The starting design is a 65-residue minibinder that lays two helices against a largely helical face of its target, a STAS domain-containing protein from Succinimonas.

Target sequence: MDITITENDTHTLMAVSGRIDAITSPDLDAKFNEYHENARKKAAKLPVVLDLSQAEYISSAGLRSVLKMAKTCNAEKNRLLICGIQPLVYEVFRISGFVSILTIVNTREDALAML

Starting binder sequence: SDEDFDEDDRELARAFVRALRNAKSWDEVEEHLERFARFLDRFIERLERREGKKDRRRRLEEKER

This is the structural model for those sequences.
């Protein structure tokens, strides 16, 4: 699993590739927490776009990590948008009911248009 | 088709969705996800196997062309 974070003037892009499961989700948690702490020091809270276009699998542990991210963003009154979800992962989000509680859009462009 | 999922799994899925819809806080949502974690992982593994079969079949058809 690879994670990249790109910051600009309008948003933070967090791009994840590979499998998000019990083995890899701690790395996702750590990367987001590191970003979040640095953003707090700068007093710069931009919307976060989580791009899952290269994420091919998610387990319940991965879902929990995404939920923790959403909870943290909500507590800081910061937006989290999730985009690019592949069919298998989308089916997991749909069946788990996450589509109704998270902001999910089709493409990165759609997410950016909402900012 | 969802032929690999039995009725008990579908009932658990519906119960999970209802629990999430009735949650009044993010803490409750997280608690529900943890409570249903084993069921969700079993369900996701079945979905992955089904998608793996589709991919193998598609690759074989491409080779035969």
């Amino acid at each position: 699993m690879d994670i990249t974070i790109t910051e600009n003037d309008t948003h933070t892009l967090m791009a994840v590739s590979g499998r998000i499961d019990a083995i890899t989700s701690p790395d996702l948690d750590a990367k987001f927490n590191e970003y979040h702490e640095n953003a707090r020091k700068k007093a710069a809270k931009l919307p976060v776009v989580l791009d899952l276009s290269q994420a091919e699998y998610i387990s319940s542990a991965g879902l929990r990590s995404v939920l923790k991210m959403a909870k943290t963003c909500n507590a800081e009154k910061n937006r989290l948008l999730i985009c690019g979800i592949q069919p298998l992962v989308y089916e997991v989000f749909r069946i788990s009911g996450f589509v109704s509680i998270l902001t999910i859009v089709n493409t990165r462009e759609d997410a950016l248009a909402m900012l | 088709s969802d032929e690999d999922f039995d009725e008990d799994d579908r009932e658990l899925a519906r119960a999970f969705v209802r629990a999430l819809r009735n949650a009044k806080s993010w803490d409750e949502v997280e608690e529900h996800l943890e409570r249903f974690a084993r069921f969700l992982d079993r369900f996701i593994e079945r979905l992955e196997r089904r998608e793996g079969k589709k991919d193998r079949r598609r690759r074989l058809e491409e080779k035969e062309r």

Helix 2 supplies most of the interface. At one end, binder W26, V29 and L33 cover the area around target L63, L67 and F98, while binder D27, E30 and E34 form salt bridges with target K71 or R64. Midway along, binder L40 and D41 meet target S60. Farther on, binder F43, I44 and L47 lie across target Y57, L88, V92 and I95, and binder E48 pairs with target R19. From helix 1, F16 rests on target S96 and L20 on target F98.

All structures and binding outcomes here are computational estimates, and none has been measured. Each trial makes substitutions in the baseline, the best binder so far, and is compared with it.

## Trial 1: E51V

E51V leaves predicted binding essentially unchanged. Glutamate and valine both only graze target L88 from this spot late in helix 2, which suggests a peripheral position. Binder L20 shifts from target F98 to S96, and the starting design remains the baseline.

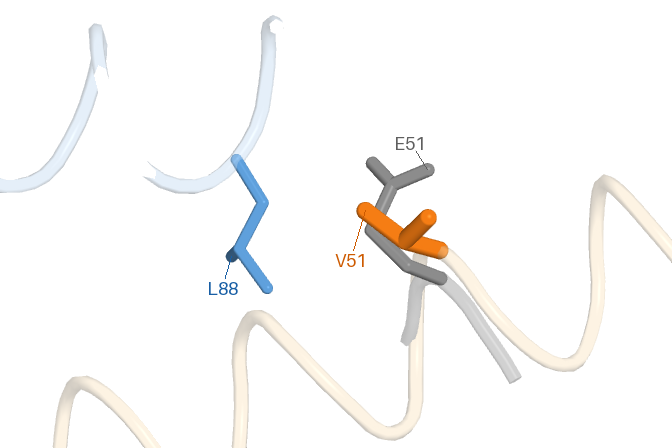
E51V beside target L88, with the old side chain in gray, the new one in orange and the target's residues in blue. In every panel, a dashed line is a polar contact in that particular model; the text follows the consensus of the predictions, so the two can differ.

## Trial 2: L33D, E48D

With L33D and E48D, computed binding goes down sharply. In the baseline, binder L33 sits against target L63, R64 and F98, and binder E48 bridges to target R19. The variant cannot be placed reliably, so its contacts are unknown. A charge in the hydrophobic patch and a shorter reach toward the arginine are both plausible costs.

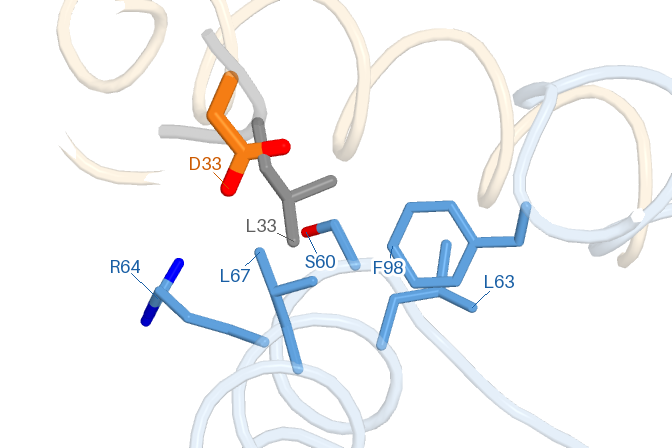
L33D, with the variant laid onto the baseline's pose, among target S60, L63, R64, L67 and F98.

## Trial 3: E45Y

The E45Y variant is about as likely to bind as the baseline, by the model. The helix 2 glutamate only brushes target Y57, and the tyrosine finds no lasting partner, so its larger surface seems to go unused. It is not kept.

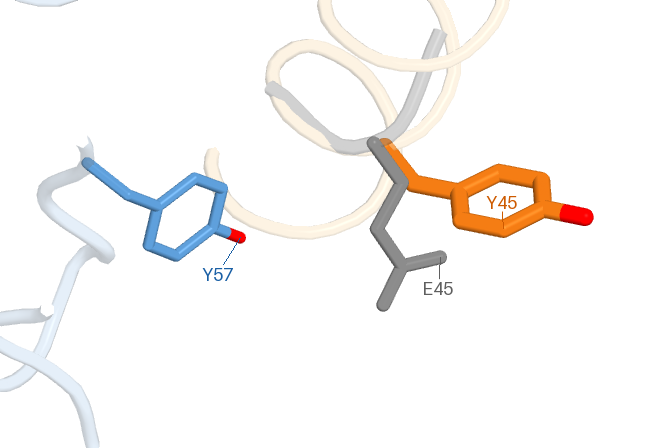
E45Y near target Y57.

## Trial 4: L20R, D27K, F43L, L47Q

Together, L20R, D27K, F43L and L47Q reduce predicted binding. Binder R20 lies against target G97 instead of F98, and the charge reversal at 27 removes the salt bridge to target K71. Binder L43 loses the phenylalanine's contact with target I95, although binder F16 now reaches that residue, and Q47 keeps target L88 but not E91. Lost charge pairing and lost hydrophobic contact may both contribute.

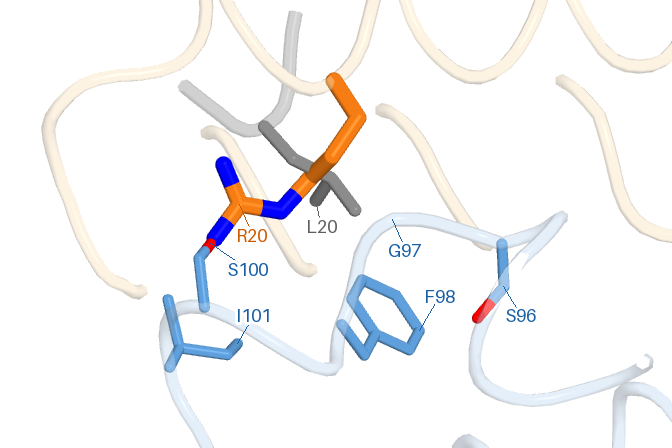
L20R with target S96, G97, F98, S100 and I101.

## Trial 5: L20I, E51H

Combining L20I with E51H improves predicted binding. The branched isoleucine meets target G97 and I101, where leucine met F98, while H51 makes no steady contact. Binder V29 also gains target I101, and binder L33 loses target F98. A better hydrophobic fit around I101 is a reasonable explanation, though neither substitution is tested alone. Both enter the baseline.

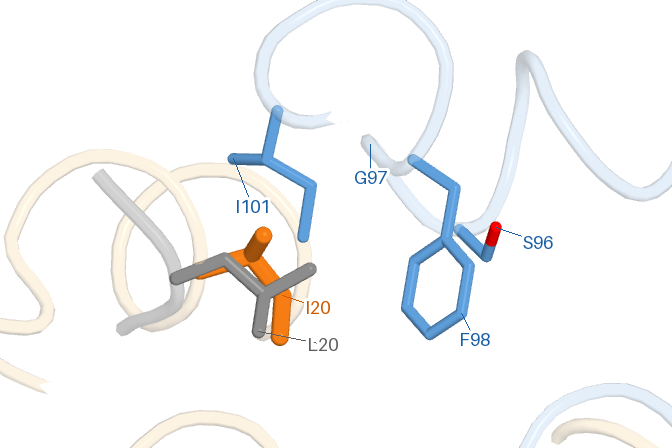
L20I with target S96, G97, F98 and I101.

## Trial 6: I20Y, L33D

I20Y with L33D is expected to give a weaker binder. The pose shifts, with Y20 reaching target L67, K71, F98 and I101 and hydrogen bonding to the target backbone. Binder D33 trades leucine's packing against target L63 and R64 for a salt bridge to R64, and binder W26 comes away from target A70 and K71. The new polar contacts apparently do not repay the disturbed packing.

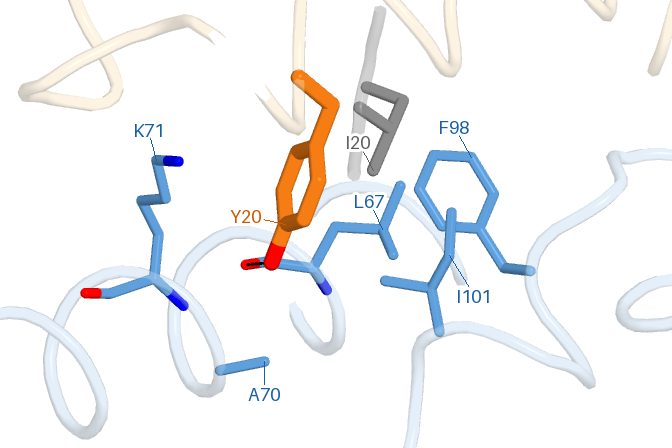
I20Y, with the old binder laid onto the new pose, beside target L67, A70, K71, F98 and I101.

## Trial 7: F16L, V29G, L47W, E48Q

Computed binding goes down with F16L, V29G, L47W and E48Q. Glycine at 29 has no side chain to cover target L67, F98 and I101, and neutral Q48 gives up the salt bridge to target R19. The bridge from binder E30 to target K71 also disappears. These losses look the likelier causes, since binder L16 still meets target S96 and W47 still meets target E91.

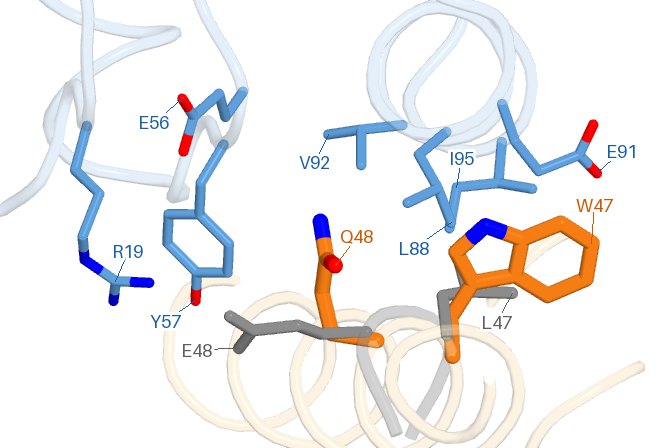
E48Q and L47W with target residues including R19, Y57, L88 and E91.

## Trial 8: L40F

L40F alone makes the design less likely to bind, by the model. Leucine, midway along helix 2, rests on target S60, while phenylalanine also reaches L63, V92, I95 and S96. The wider contact does not explain the decline, though the rigid ring may be too bulky for this central position.

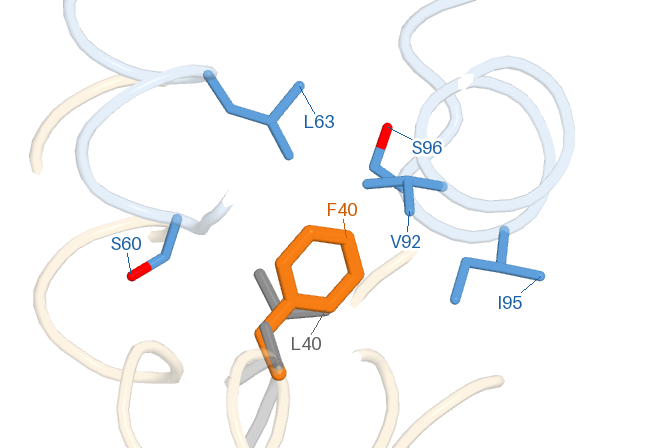
L40F among target S60, L63, V92, I95 and S96.

## Trial 9: I44V

With I44V, computed binding goes up. Valine, one carbon smaller, keeps target Y57 and V92 and lets go of S59. Elsewhere, binder A13 gains target I95, I20 gains target F98 and L40 gains target L63, while E48 leaves target L88. The smaller side chain may let both helices settle more closely, and it is carried forward.

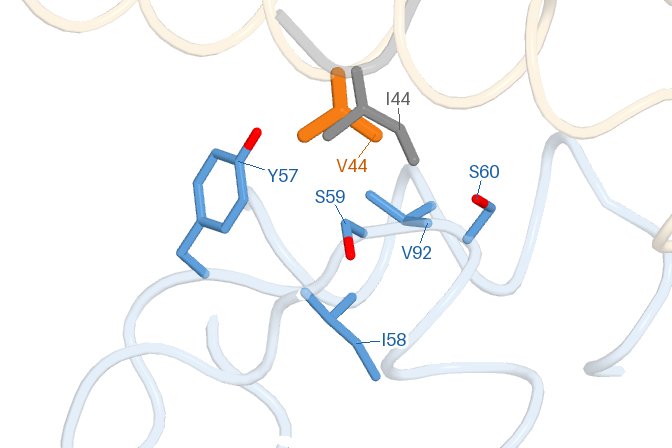
I44V with target Y57, I58, S59, S60 and V92.

## Trial 10: F16M, R21E, F43D, V44L

Predicted binding is reduced by F16M, R21E, F43D and V44L. The helix 1 substitutions leave their contacts much as they were. On helix 2, aspartate at 43 only skims target I95, where phenylalanine covered E91 and I95, and it may be repelled by the acidic E91. Binder L44 trades target Y57 for S59 and I95, and L40 slips off target L63 and V92. Either helix 2 change could be responsible.

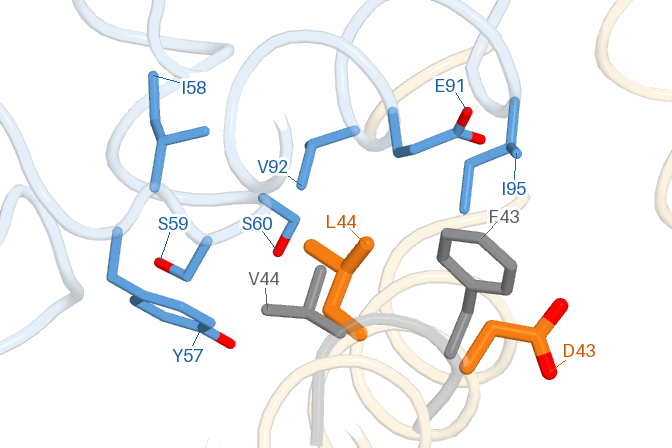
V44L and F43D with target residues including Y57, S59, E91, V92 and I95.

## Trial 11: F39A

F39A on its own is expected to weaken the binder. Removing this helix 2 ring ends its contact with target I95. Binder L40 also loses target L63 and V92, and F43 loses target E91, so in this baseline the phenylalanine appears to help position its neighbours.

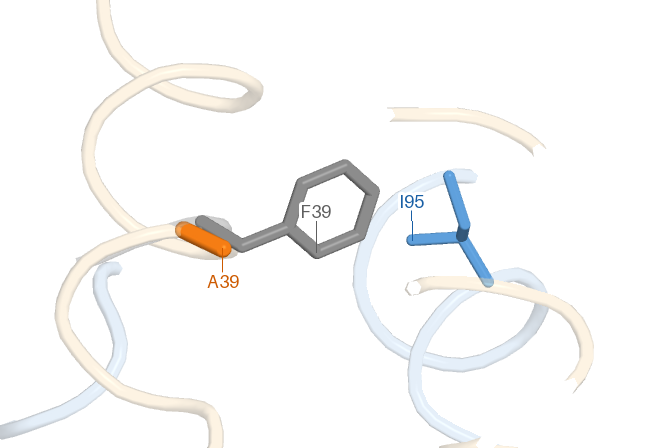
F39A beside target I95.

## Trial 12: F16M, L40F

Pairing F16M with L40F greatly reduces predicted binding. Methionine keeps the contact with target S96, but F40 moves to target I95 and S96, leaving leucine's place against S60, L63 and V92. Binder D41 also loses its packing against target S60. Trial 8 makes the ring at 40 the main suspect, although methionine may add to the cost.

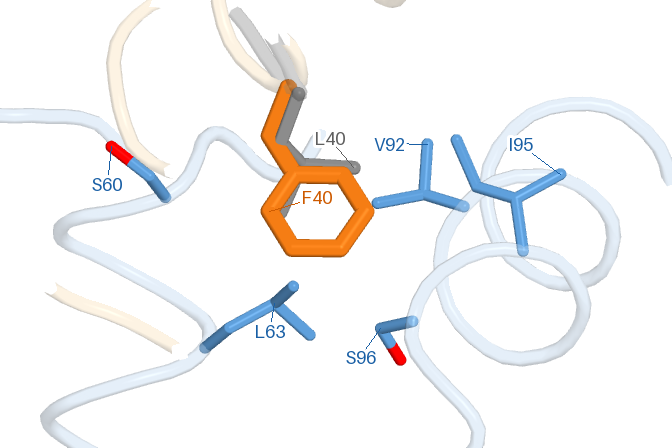
L40F with target S60, L63, V92, I95 and S96.

## Trial 13: E30F, E45W

Computed binding holds about level with E30F and E45W. Binder F30 replaces salt bridges to target R64 and K71 with packing along R64, L67, K68 and K71, while W45 has no steady partner. Arginine and lysine have long aliphatic stems that can support a ring, which may offset the lost charge pairing. The baseline stays as it is.

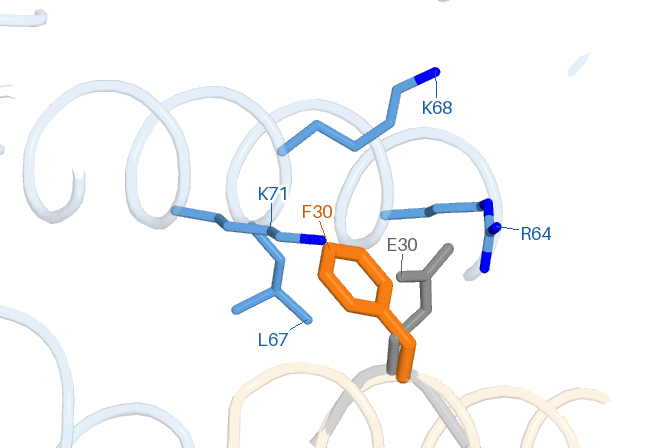
E30F among target R64, L67, K68 and K71.

## Trial 14: E30Y, L47A

E30Y and L47A make no appreciable difference to predicted binding. Tyrosine gives up the glutamate's salt bridges, lies along target R64, L67 and K71, and hydrogen bonds to the backbone of K68. Alanine at 47 loses target E91. Both positions seem tolerant, though a gain at one could hide a loss at the other. Neither substitution is kept.

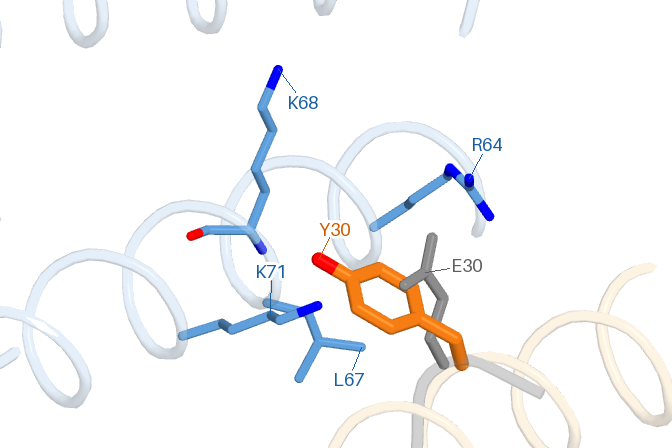
E30Y among target R64, L67, K68 and K71.

## Trial 15: E34Q, E48Y

The design with E34Q and E48Y is less likely to bind, by the model. Position 34 loses its salt bridge to target R64, and position 48 its bridge to target R19. The tyrosine contacts target E56, Y57 and L88 and hydrogen bonds to the E56 backbone, but this apparently cannot make up for removing both acids.

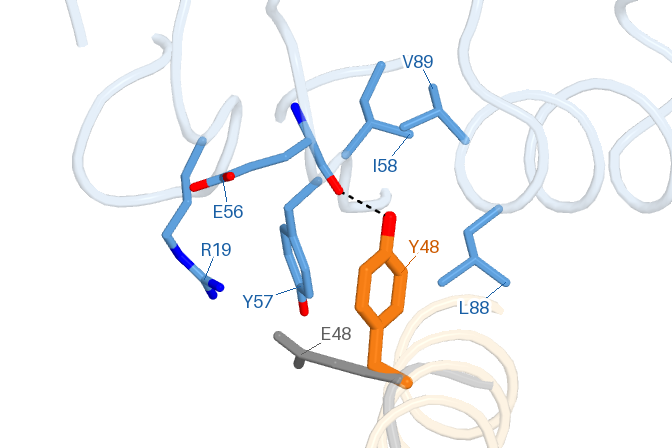
E48Y with target residues including R19, E56, Y57 and L88.

## Trial 16: L40F

L40F, now alone on the baseline carrying V44, sends computed binding far down. The ring keeps target S60, L63 and V92 and adds I95 and S96, while binder A13 loses target I95 and F43 loses target E91. As in trial 8, it touches more of the target yet fares worse, perhaps because it crowds nearby binder residues.

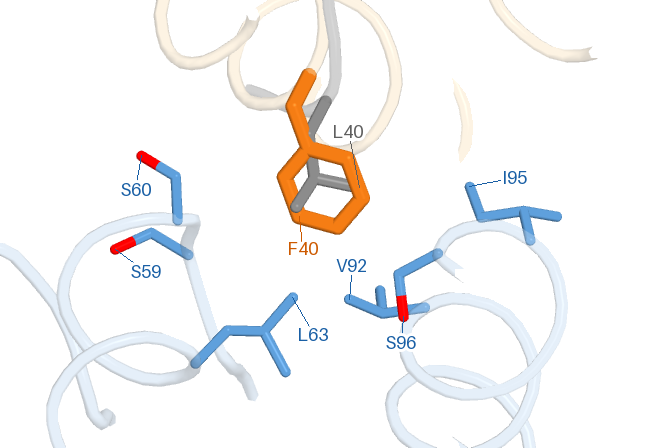
L40F with target S59, S60, L63, V92, I95 and S96.

## Trial 17: V44Y

V44Y is expected to make a much weaker binder. Tyrosine retains target Y57 and V92, adds L88 and hydrogen bonds to the backbone of E56. Toward the other end of the helix, binder E30 loses its salt bridge to target R64. The local contacts do not account for so large a drop, but extra bulk here may disturb how the whole helix sits.

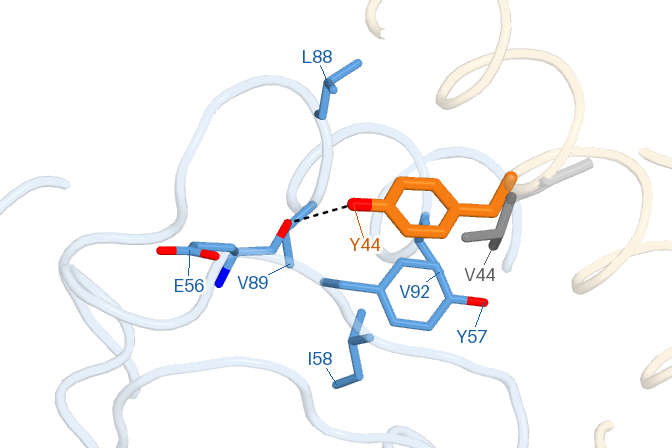
V44Y with target residues including E56, Y57, L88 and V92.

## Trial 18: A13L, F16L, V17A, F39A

Predicted binding is improved by A13L, F16L, V17A and F39A together. On helix 1, L13 brings a larger side chain to target I95, L16 keeps target S96, and A17 draws back from target G97. On helix 2, A39 loses target I95, and L40 exchanges target L63 and V92 for S96.

Because F39A alone is unfavourable in trial 11, the helix 1 changes seem to compensate, perhaps with L13 covering target I95 in place of the missing ring. No single substitution can be credited, and all four join the baseline.

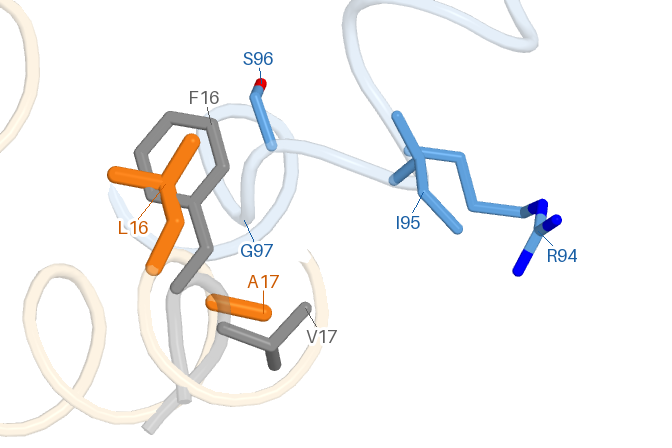
V17A and F16L with target R94, I95, S96 and G97.

## Trial 19: L16Q, R21S, E30Q, A37L

Computed binding falls steeply with L16Q, R21S, E30Q and A37L. Binder Q16 replaces packing against target S96 with a hydrogen bond to its backbone, and Q30 swaps the salt bridge to target R64 for a hydrogen bond to K71. Binder L37 now lies against target S60, which alanine only grazed, while position 21 stays marginal. Burying a polar group at 16 or crowding S60 may explain the fall. Lost charge at 30 is a less convincing sole cause, given trials 13 and 14.

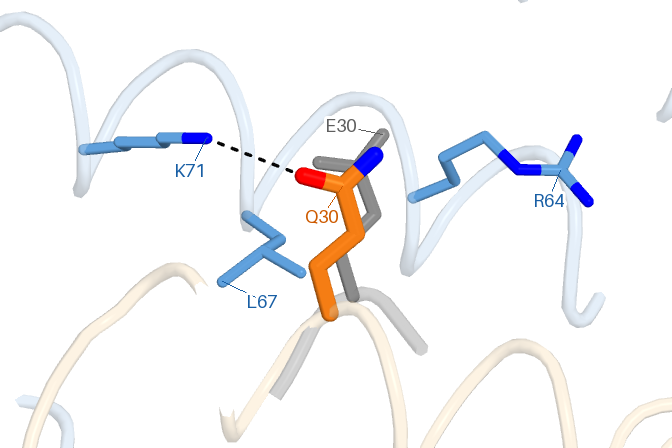
E30Q with target R64, L67 and K71.

## The resulting design

The best design is the one from trial 18, which is expected to be a much stronger binder than the start and has a confidently predicted interface. It carries A13L, F16L, V17A, L20I, F39A, I44V and E51H.

Final binder sequence: SDEDFDEDDRELLRALARAIRNAKSWDEVEEHLERFARALDRFVERLERRHGKKDRRRRLEEKER

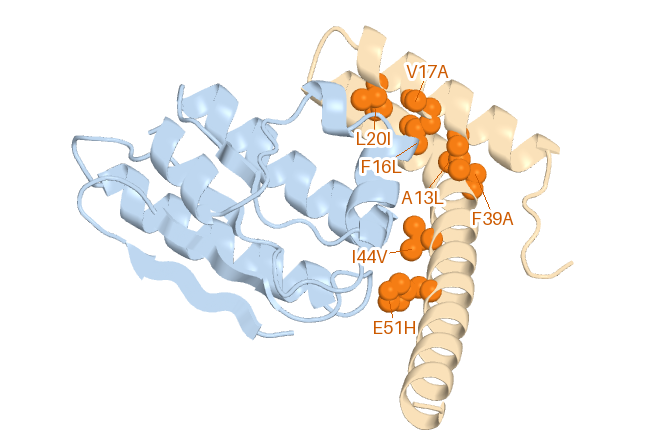
The whole final complex, with the target in pale blue, the binder in pale orange and the side chains that differ from the start as orange spheres.

## What this target wants

The predictions favor a hydrophobic binder face with moderately sized side chains at its centre. Binder I20, V29 and L33 cover the patch formed by target L63, L67, F98 and I101, with binder W26 alongside. Binder L13, L16 and F43 cover target I95 and S96. Size matters most clearly at binder position 40, where leucine is preferred to phenylalanine, and at 44, where valine is preferred to isoleucine and strongly to tyrosine.

Around this core, the predictions favor acids: binder D27 for target K71, E34 for target R64, E48 for target R19, and D41 for hydrogen bonds to target S60. Their support comes from modelled contacts and, except for D41, grouped substitutions. Position 30 appears to accept an aromatic ring in place of its acid, and positions 45 and 51 tolerate the changes tried.

The changes to avoid are rings at 40 or 44 and, on the evidence of combined substitutions, charges at 20, 33 or 43, glycine at 29, glutamine at 16 and loss of the glutamate at 48. Removing F39 is favored only alongside the repacking of helix 1. On this surface, extra contacts or hydrogen bonds do not by themselves raise predicted binding, and the fit of the two helices together appears to count for more.